# Reading an antibody interface with a DUF4240 protein, change by change

The starting design is an antibody Fv modelled against a largely helical face of a DUF4240 domain-containing protein from Actinomycetes. Every structure and binding effect described here is inferred by computation, and none has been measured.

Target: MTDDGRRDLARMRASARVWPELRCEPGPDAGFPEDVNFERRAEVLRALQHDRRPGDLELVRWLLAQEVAQCRRSWGLAEETQLAGYLLAEYRQVEDVWLQWDLKSANFDTQCGYDGLYLVAAGVTATIEFVRASEHADRDAVLAYLHNADGVPEWSEPELAAWFAARREWFPATPG

Starting design: VH: QVQLQHSGGGLEQPGGSLRISCAASGFTLSNHNMSWVRQAPGKGLQWVSTIAGNGGSTHYADSVRGRFTVSRDTSKNMVYLQMNSLRVEDTALYYCVKLGDSEDFWGQGTLVTVSS VL: DIQMTQSPATLSVSPGETVTLSCRASQSVVNFLAWYRHKAGQAPMILVSGATTLQSGAPARFSGSGYGTEFTLTITSLQSEDFAVYYCLQHRNLPLTFGQGTKVEVK

Predicted structure:
Amino acid sequence: MTDDGRRDLARMRASARVWPELRCEPGPDAGFPEDVNFERRAEVLRALQHDRRPGDLELVRWLLAQEVAQCRRSWGLAEETQLAGYLLAEYRQVEDVWLQWDLKSANFDTQCGYDGLYLVAAGVTATIEFVRASEHADRDAVLAYLHNADGVPEWSEPELAAWFAARREWFPATPG
Amino acid sequence: QVQLQHSGGGLEQPGGSLRISCAASGFTLSNHNMSWVRQAPGKGLQWVSTIAGNGGSTHYADSVRGRFTVSRDTSKNMVYLQMNSLRVEDTALYYCVKLGDSEDFWGQGTLVTVSS
Amino acid sequence: DIQMTQSPATLSVSPGETVTLSCRASQSVVNFLAWYRHKAGQAPMILVSGATTLQSGAPARFSGSGYGTEFTLTITSLQSEDFAVYYCLQHRNLPLTFGQGTKVEVK
Repeated sequence: MTDDGRRDLARMRASARVWPELRCEPGPDAGFPEDVNFERRAEVLRALQHDRRPGDLELVRWLLAQEVAQCRRSWGLAEETQLAGYLLAEYRQVEDVWLQWDLKSANFDTQCGYDGLYLVAAGVTATIEFVRASEHADRDAVLAYLHNADGVPEWSEPELAAWFAARREWFPATPG
Repeated sequence: QVQLQHSGGGLEQPGGSLRISCAASGFTLSNHNMSWVRQAPGKGLQWVSTIAGNGGSTHYADSVRGRFTVSRDTSKNMVYLQMNSLRVEDTALYYCVKLGDSEDFWGQGTLVTVSS
Repeated sequence: DIQMTQSPATLSVSPGETVTLSCRASQSVVNFLAWYRHKAGQAPMILVSGATTLQSGAPARFSGSGYGTEFTLTITSLQSEDFAVYYCLQHRNLPLTFGQGTKVEVK
């Protein structure tokens, strides 16, 4: 975490007009498209890791949406992309299953490497009930994903709790 | 253009060690998962290991866990597979792979033979 | 681990025929499935990703279909280079798992 990340975070908290300065934006490179703002967003995400607040929910949603855009244009799954998903997961909002699915399905690397437990952060049963009642275009894909071969939920509430404990150790709030 | 160039490989005895490597050109490794896939003589394709993008979490098939280590050097754009405690069943053609949604990139493969 | 089962194990056909290869997953992989052609002495070549999306280097005679646990690859007007082994690969979860392969051989 750098002073620049803390400075950008403070600016973004003060005004949503700042947010587009950090949007996912392709560079001119002819090979794989690079996101010119990836590192700036990564520094903000690391600042959020150590100073997340209840009022940051919409900012964290926006930051994760930028990671989705980056992943859809490029291959890979960066640690800071996973950090964005974890920071959002800690708000425990069922409606964020859709943004988490957008990331999970964004490219090959996110499909195999991004944990499915991000989707059920608000609770396994609560998320499945919310998705089942939804009219979202991805409803059936997510329902299929959340169940195993026996037709029961892929994950349990104890597994979710253990997953959060592991994620907090991997992304500690206190610098270390 | 994207290329994955193998090096290393060869003959080793059971219980021995070998390191194989893969040089990437045409893209930067830092944000990408890289995988090793092998094919034993007369057998199908088998996933061996993956090293994730930035931060580099590593994943292994049960058959190699504890014996093989995948790593990378992003400054040299290299991926490595350190193979310890080799067994005859590790004999295979090993591919370094960038799996993707629109186009895969596969190295040419390097042969590892484990025999007495 | 998610098991991938391919059928048939071997298919004997003549050039110009249309063939269908099957791949079954032990649990839903949604559409996180790819098909590969593997000719002896060459690296595997991806044909289809996302279960149905033909890849840019793959001939138009290949098509994929399926969702969830049942998937097919269809080859119309089979050519000489299509006598090879075909694999499906799920990438829903690590470990990544391939089917055991279907060998397509000349009759």

Numbering runs sequentially along each chain. Antibody residues carry VH or VL, and residues without a chain label belong to the target.

At the centre, target F108 sits among VH L99, VH D101, VL L89, VL H91 and VL L96. Its neighbour D109 forms a salt bridge with VH K98 and a hydrogen bond with VH N33. On one flank, VH H32, VH K98 and VH F105 rest against W75. On the other, CDR-L1 covers W101 and Y145. This is the first working design, and a variant replaces it only by doing better in the prediction.

## Step 1

VH G55F + VH G100P + VL L96R comes out far behind in the prediction. The two glycines only graze the target, while VL L96 lies against F108 and C112. The variant has no reliable placement, so its contacts cannot be read. A charge beside F108 could be costly, as could a proline restricting CDR-H3.

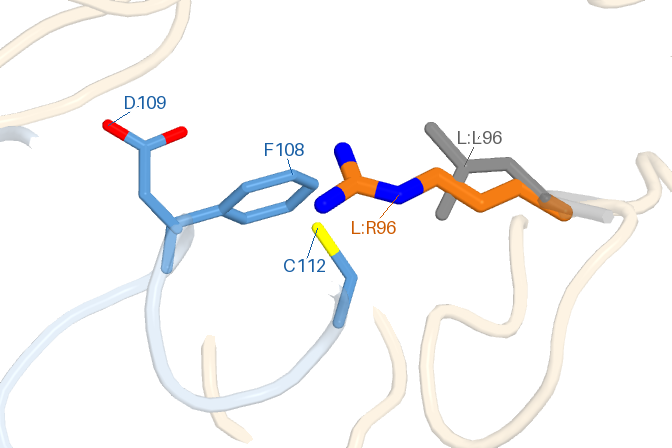
VL L96R is laid onto the earlier pose near F108, D109 and C112, with the old side chain gray, the new one orange and target residues blue. The close-ups each come from a single predicted structure, whose polar contacts are dashed; the text follows the consensus of the predictions, so the two can differ.

## Step 2

With VH N31L + VH G55D, predicted binding is much weaker. VH N31 originally bonds to L77 backbone to backbone, and VH G55 brushes E79. The new pose is uncertain. Leucine could in principle keep a backbone bond, so the old contact does not explain the loss, though an aspartate near E79 may be repelled.

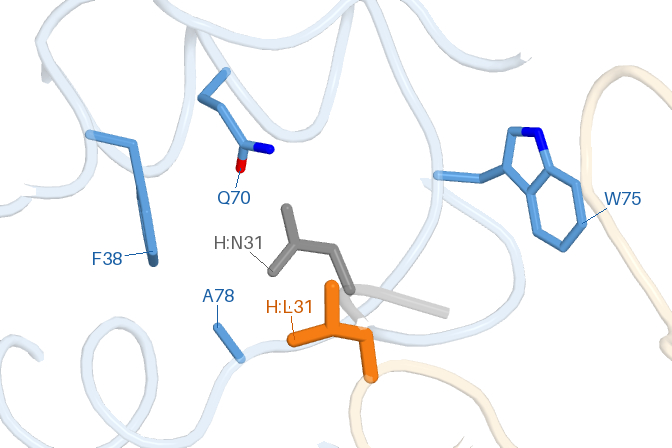
VH N31L is shown with target F38, Q70, W75 and A78.

## Step 3

VL L89M + VL L96I is predicted to be harmful, and the starting design stays. Both leucines touch F108, and VL L96 also meets C112. The replacements remain hydrophobic, yet the variant cannot be placed with confidence, which suggests that side-chain shape matters here too.

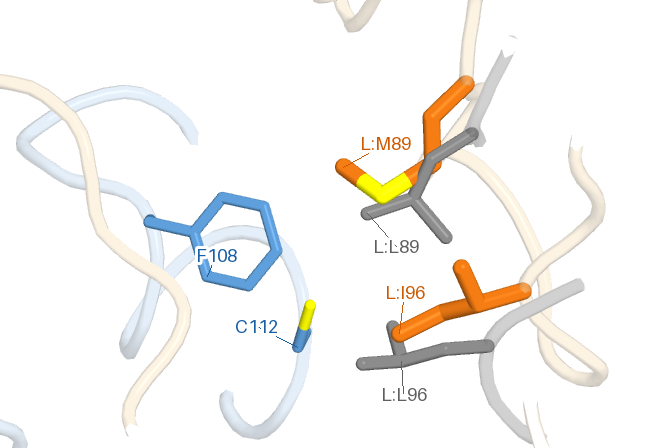
VL L96I and VL L89M appear beside target F108 and C112.

## Step 4

VH H32L + VL F32W comes out ahead in the prediction and becomes the working design. The leucine takes over the histidine's contact with W75. The tryptophan keeps the phenylalanine's contacts with W101, S105 and Q111 and extends to K104 and Y145. Nearby, VL H91 gains packing against Q111, while VL L89 loses F108. The larger ring plausibly covers this patch more fully, but either change could be responsible.

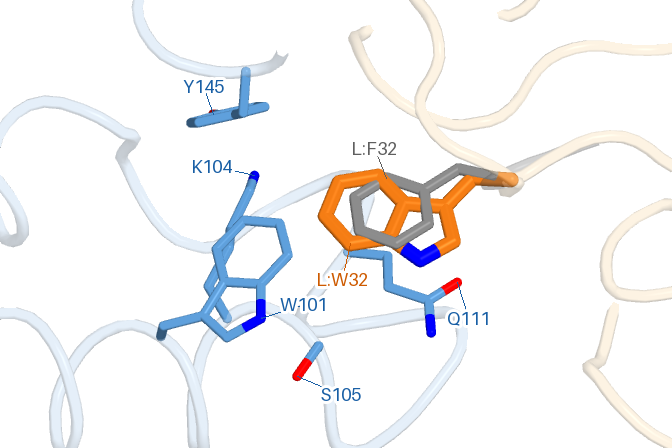
VL F32W is shown among target W101, K104, S105, Q111 and Y145.

## Step 5

VH L32F + VL H91R is predicted to be very harmful. In the working design, VH L32 meets W75, and VL H91 fits against F108 while hydrogen-bonding to Q111. No dependable pose emerges for the variant. A long, charged arginine may be a poor substitute for a compact ring that both packs and bonds.

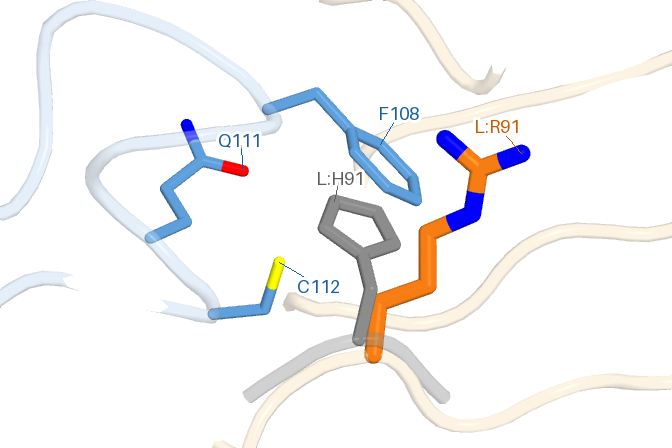
VL H91R is overlaid on the earlier pose beside target F108, Q111 and C112.

## Step 6

After VH N54Q + VL R92E, predicted binding is far weaker. The glutamine packs against E79 and bonds through its backbone to Q82, residues the asparagine now only skims. VL E92 still touches Y145 but lacks the arginine's hydrogen bond to its backbone. VH G55 gains a bond to R167, whereas VL Q27 loses E154, VL V30 loses W101 and VL Y67 loses A141. Reversing a charge near acidic E154 may loosen the light chain's hold.

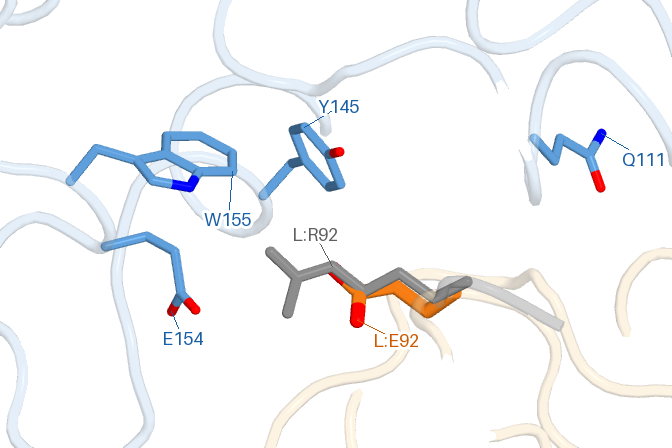
VL R92E is drawn with target Q111, Y145, E154 and W155.

## Step 7

VH N54I + VH L99I + VL R92E falls far behind in the prediction. The changes affect a glancing contact near E79, the packing of VH L99 against F108 and the bond from VL R92 to Y145. What replaces these is unclear because the pose is unreliable. VL R92E recurs from step 6, which makes it a suspect without isolating it.

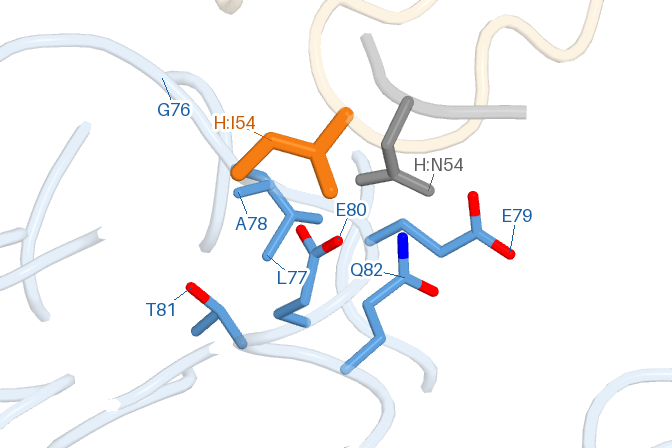
VH N54I is laid onto the earlier pose along target G76 through Q82.

## Step 8

For VH L32Y + VH L99R + VL L94R, predicted binding is much weaker. These leucines lie against W75, F108 and C112, respectively, and the variant finds no convincing pose. Burying arginine without an acidic partner is expensive, so adding charges around F108 and C112 is a plausible cause.

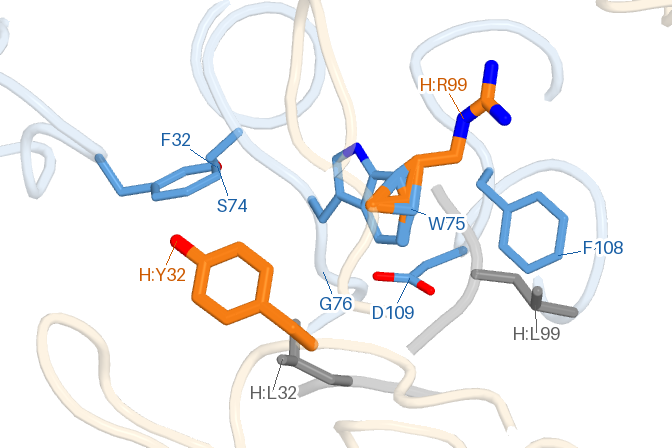
VH L32Y and VH L99R are shown near target F32, W75, F108 and D109.

## Step 9

VH F105D + VL W32N is predicted to be strongly harmful. It removes the ring that meets W75 and the ring that spans the patch around W101 and Y145. The resulting contacts are uncertain, but small polar side chains probably cannot replace such broad packing surfaces on both flanks.

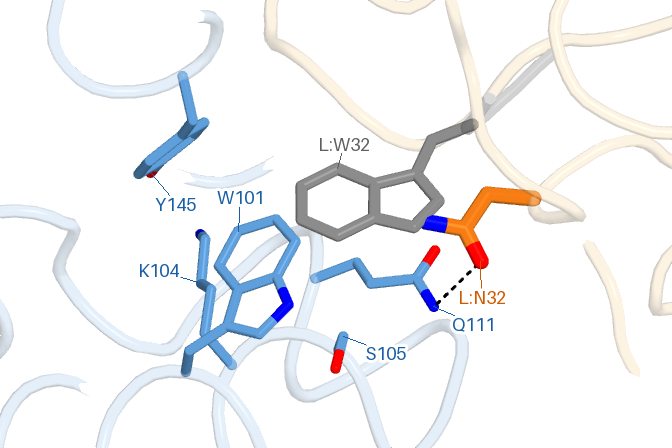
VL W32N appears with target W101, K104, S105, Q111 and Y145.

## Step 10

VH G55D + VH D101E + VL H91N comes out well behind in the prediction, by a large margin. Beforehand, VH G55 skims E79 and W170, VH D101 bonds to the backbone of F108, and VL H91 engages F108 and Q111. The variant's position is unresolved. Glutamate may be too long for that backbone bond, and asparagine may pack less well than histidine.

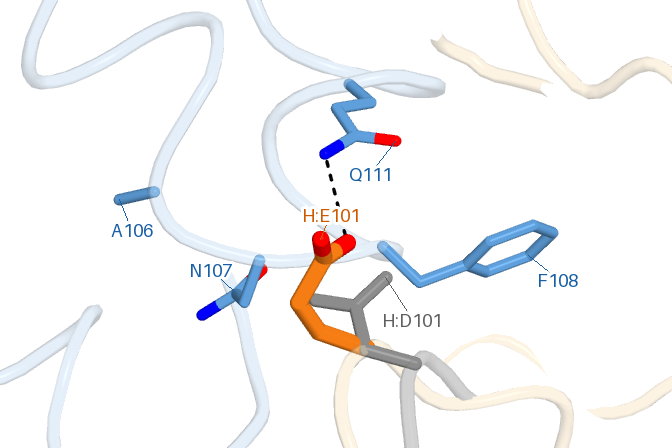
VH D101E is shown beside target A106, N107, F108 and Q111.

## Step 11

With VH F27L + VH G100F, predicted binding is far weaker, so the step 4 design remains. VH F27 normally rests on target F32 and W75, while VH G100 just reaches F108. No trustworthy pose shows what follows. The pair may give up aromatic packing while crowding CDR-H3.

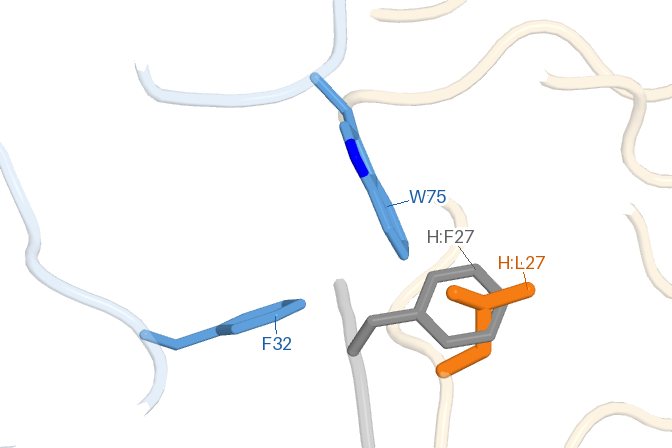
VH F27L is drawn next to target F32 and W75.

## Step 12

VH N54G + VH S102E is predicted to be helpful, and both changes carry forward. Where the asparagine only brushes L77, E79 and Q82, the glycine makes a backbone-to-backbone hydrogen bond with L77. VH position 102 has no steady target contact before or after, and VH D101 loses its packing against N107. Glycine's flexibility may let CDR-H2 settle closer, although an indirect effect of the glutamate remains possible.

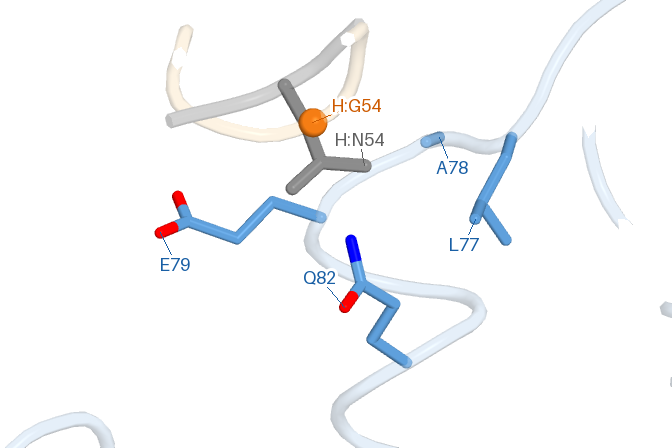
VH N54G is shown with target L77, A78, E79 and Q82.

## Step 13

With VH L99F + VL L94F, predicted binding is stronger, giving a new working design. Each ring keeps its leucine's partner: F108 for VH F99 and C112 for VL F94. Elsewhere, VH F27 picks up target F32 and VH D101 regains N107, while VL Q27 loses its bond to E154. Larger nonpolar side chains may fill the centre better, though their separate contributions are unknown.

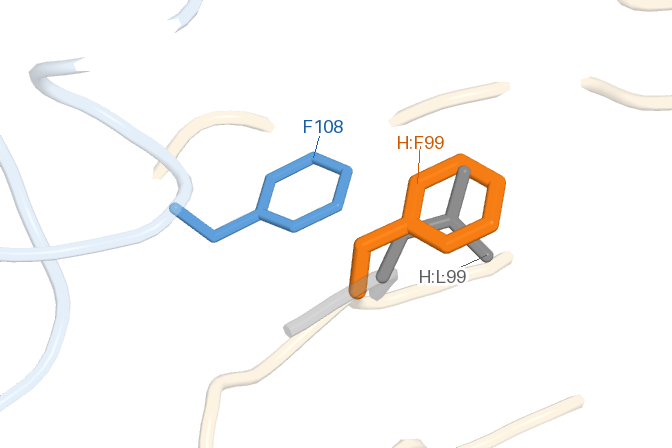
VH L99F appears beside target F108.

## Step 14

VH D101N + VH E103G + VH D104S comes out ahead in the prediction and is kept. VH N101 stays against F108 but leaves N107, and its hydrogen bond goes to Q111 instead of the F108 backbone. VH G103 and VH S104 only graze W75, where their predecessors also contribute little.

Beyond the loop, VH L32 and VH F105 gain target F32, VL H91 gains a backbone bond with C112, and VH N33 loses its bond to the D109 backbone. Removing acidic side chains may help CDR-H3 settle near a surface that carries D109.

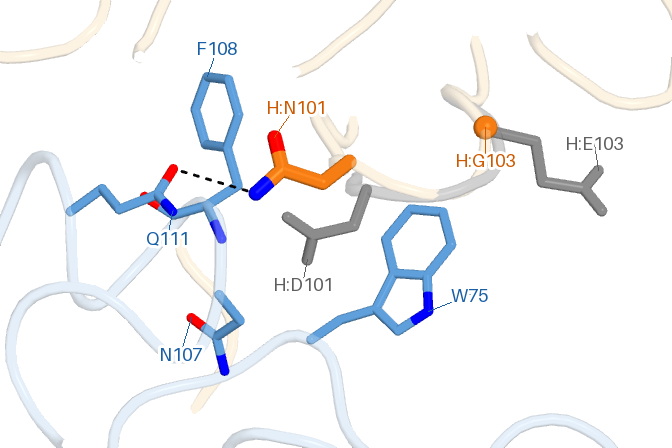
VH D101N and VH E103G are shown with target W75, N107, F108 and Q111.

## Step 15

VH L32D + VL W32Y is predicted to be very harmful. VH L32 has been lying against target F32 and W75, and VL W32 across the W101 patch. The variant cannot be positioned reliably. An aspartate among aromatic rings seems the harsher substitution, but the smaller tyrosine may also cost packing.

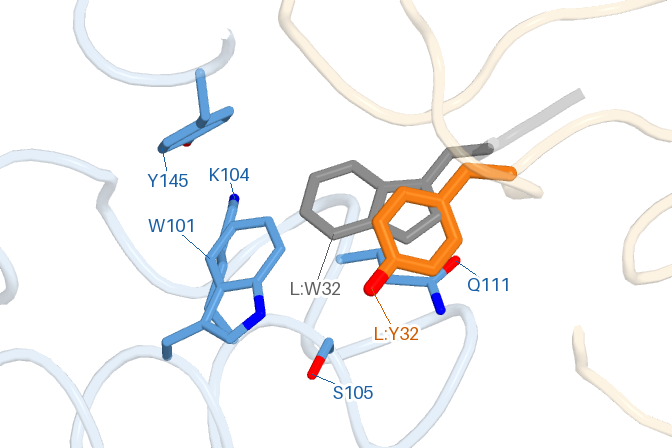
VL W32Y is drawn among target W101, K104, S105, Q111 and Y145.

## Step 16

VH G53T + VH F99Y + VH S104G ends up far behind in the prediction. The threonine turns a slight touch on L77 into hydrogen bonds with L77 and Q82, and VH G54 gains bonds to R167 and W170. The tyrosine still meets F108, while VH G104 loses the faint contact with W75.

However, VH K98 loses its salt bridge to D109, VH N33 trades one bond to D109 for another, and VH L32 leaves target F32. New bonds at the edge apparently do not compensate for a disturbed centre.

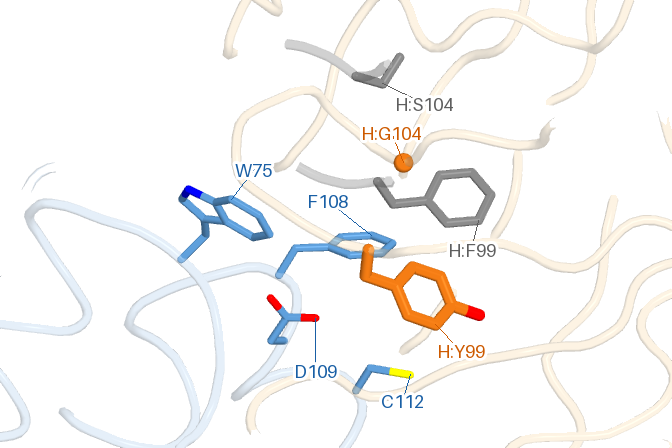
VH F99Y and VH S104G appear with target W75, F108, D109 and C112.

## Step 17

With VH S104D + VL W32F, both returns to starting residues, predicted binding is weaker. The phenylalanine holds W101, Q111 and Y145 but gives up K104 and S105, and the aspartate loses the serine's light touch on W75. VH N101 shifts from Q111 to N107 and the F108 backbone, VL V30 gains A141, and VL H91 loses its bond with C112. This agrees with step 4 in suggesting a preference for tryptophan, although the restored charge could also matter.

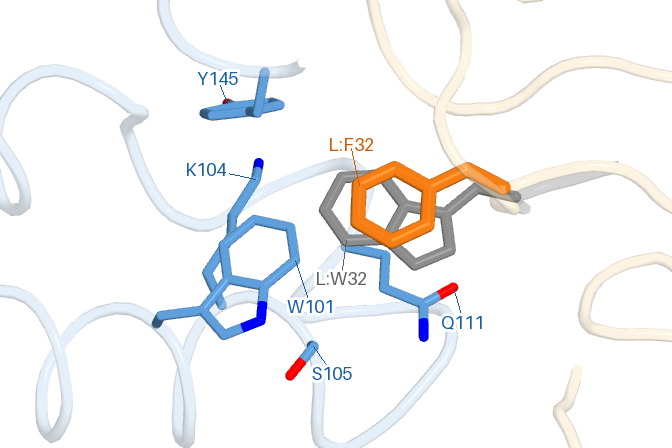
VL W32F is shown with target W101, K104, S105, Q111 and Y145.

## The final design and what the target wants

The working design from step 14 is the best overall, coming out far ahead of the start in the prediction with a confidently modelled interface. It carries VH H32L + VH N54G + VH L99F + VH D101N + VH S102E + VH E103G + VH D104S + VL F32W + VL L94F.

Final design: VH: QVQLQHSGGGLEQPGGSLRISCAASGFTLSNLNMSWVRQAPGKGLQWVSTIAGGGGSTHYADSVRGRFTVSRDTSKNMVYLQMNSLRVEDTALYYCVKFGNEGSFWGQGTLVTVSS VL: DIQMTQSPATLSVSPGETVTLSCRASQSVVNWLAWYRHKAGQAPMILVSGATTLQSGAPARFSGSGYGTEFTLTITSLQSEDFAVYYCLQHRNFPLTFGQGTKVEVK

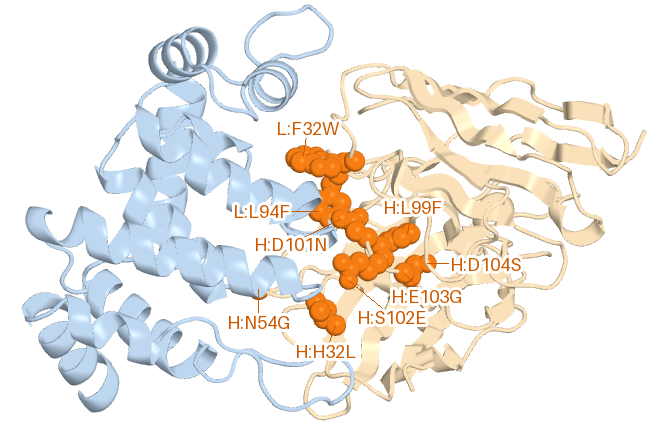
The final complex shows the target in pale blue, the binder in pale orange and side chains that differ from the start as orange spheres.

Because no change is tested alone, preferences at single positions remain inferences. The predictions favor a nonpolar enclosure for F108 and C112, built from VH F99, VL F94 and VL L96. Around it they favor well-placed polar groups: VH K98 and VH N33 for D109, and VH N101 and VL H91 for Q111.

On the flanks, they favor a broad aromatic at VL 32 against W101 and Y145, and an arginine at VL 92, which bonds to the Y145 backbone and pairs with E154. Target F32 and W75 suit the hydrophobic group of VH F27, VH L32 and VH F105. L77 takes backbone bonds from VH N31 and a glycine at VH 54.

The predictions disfavor combinations that put charges into nonpolar contacts, shrink the flanking aromatics, make VL 92 acidic or replace the glycines at VH 53, VH 55 and VH 100. They also favor keeping the central salt bridge to D109 over collecting hydrogen bonds at the rim.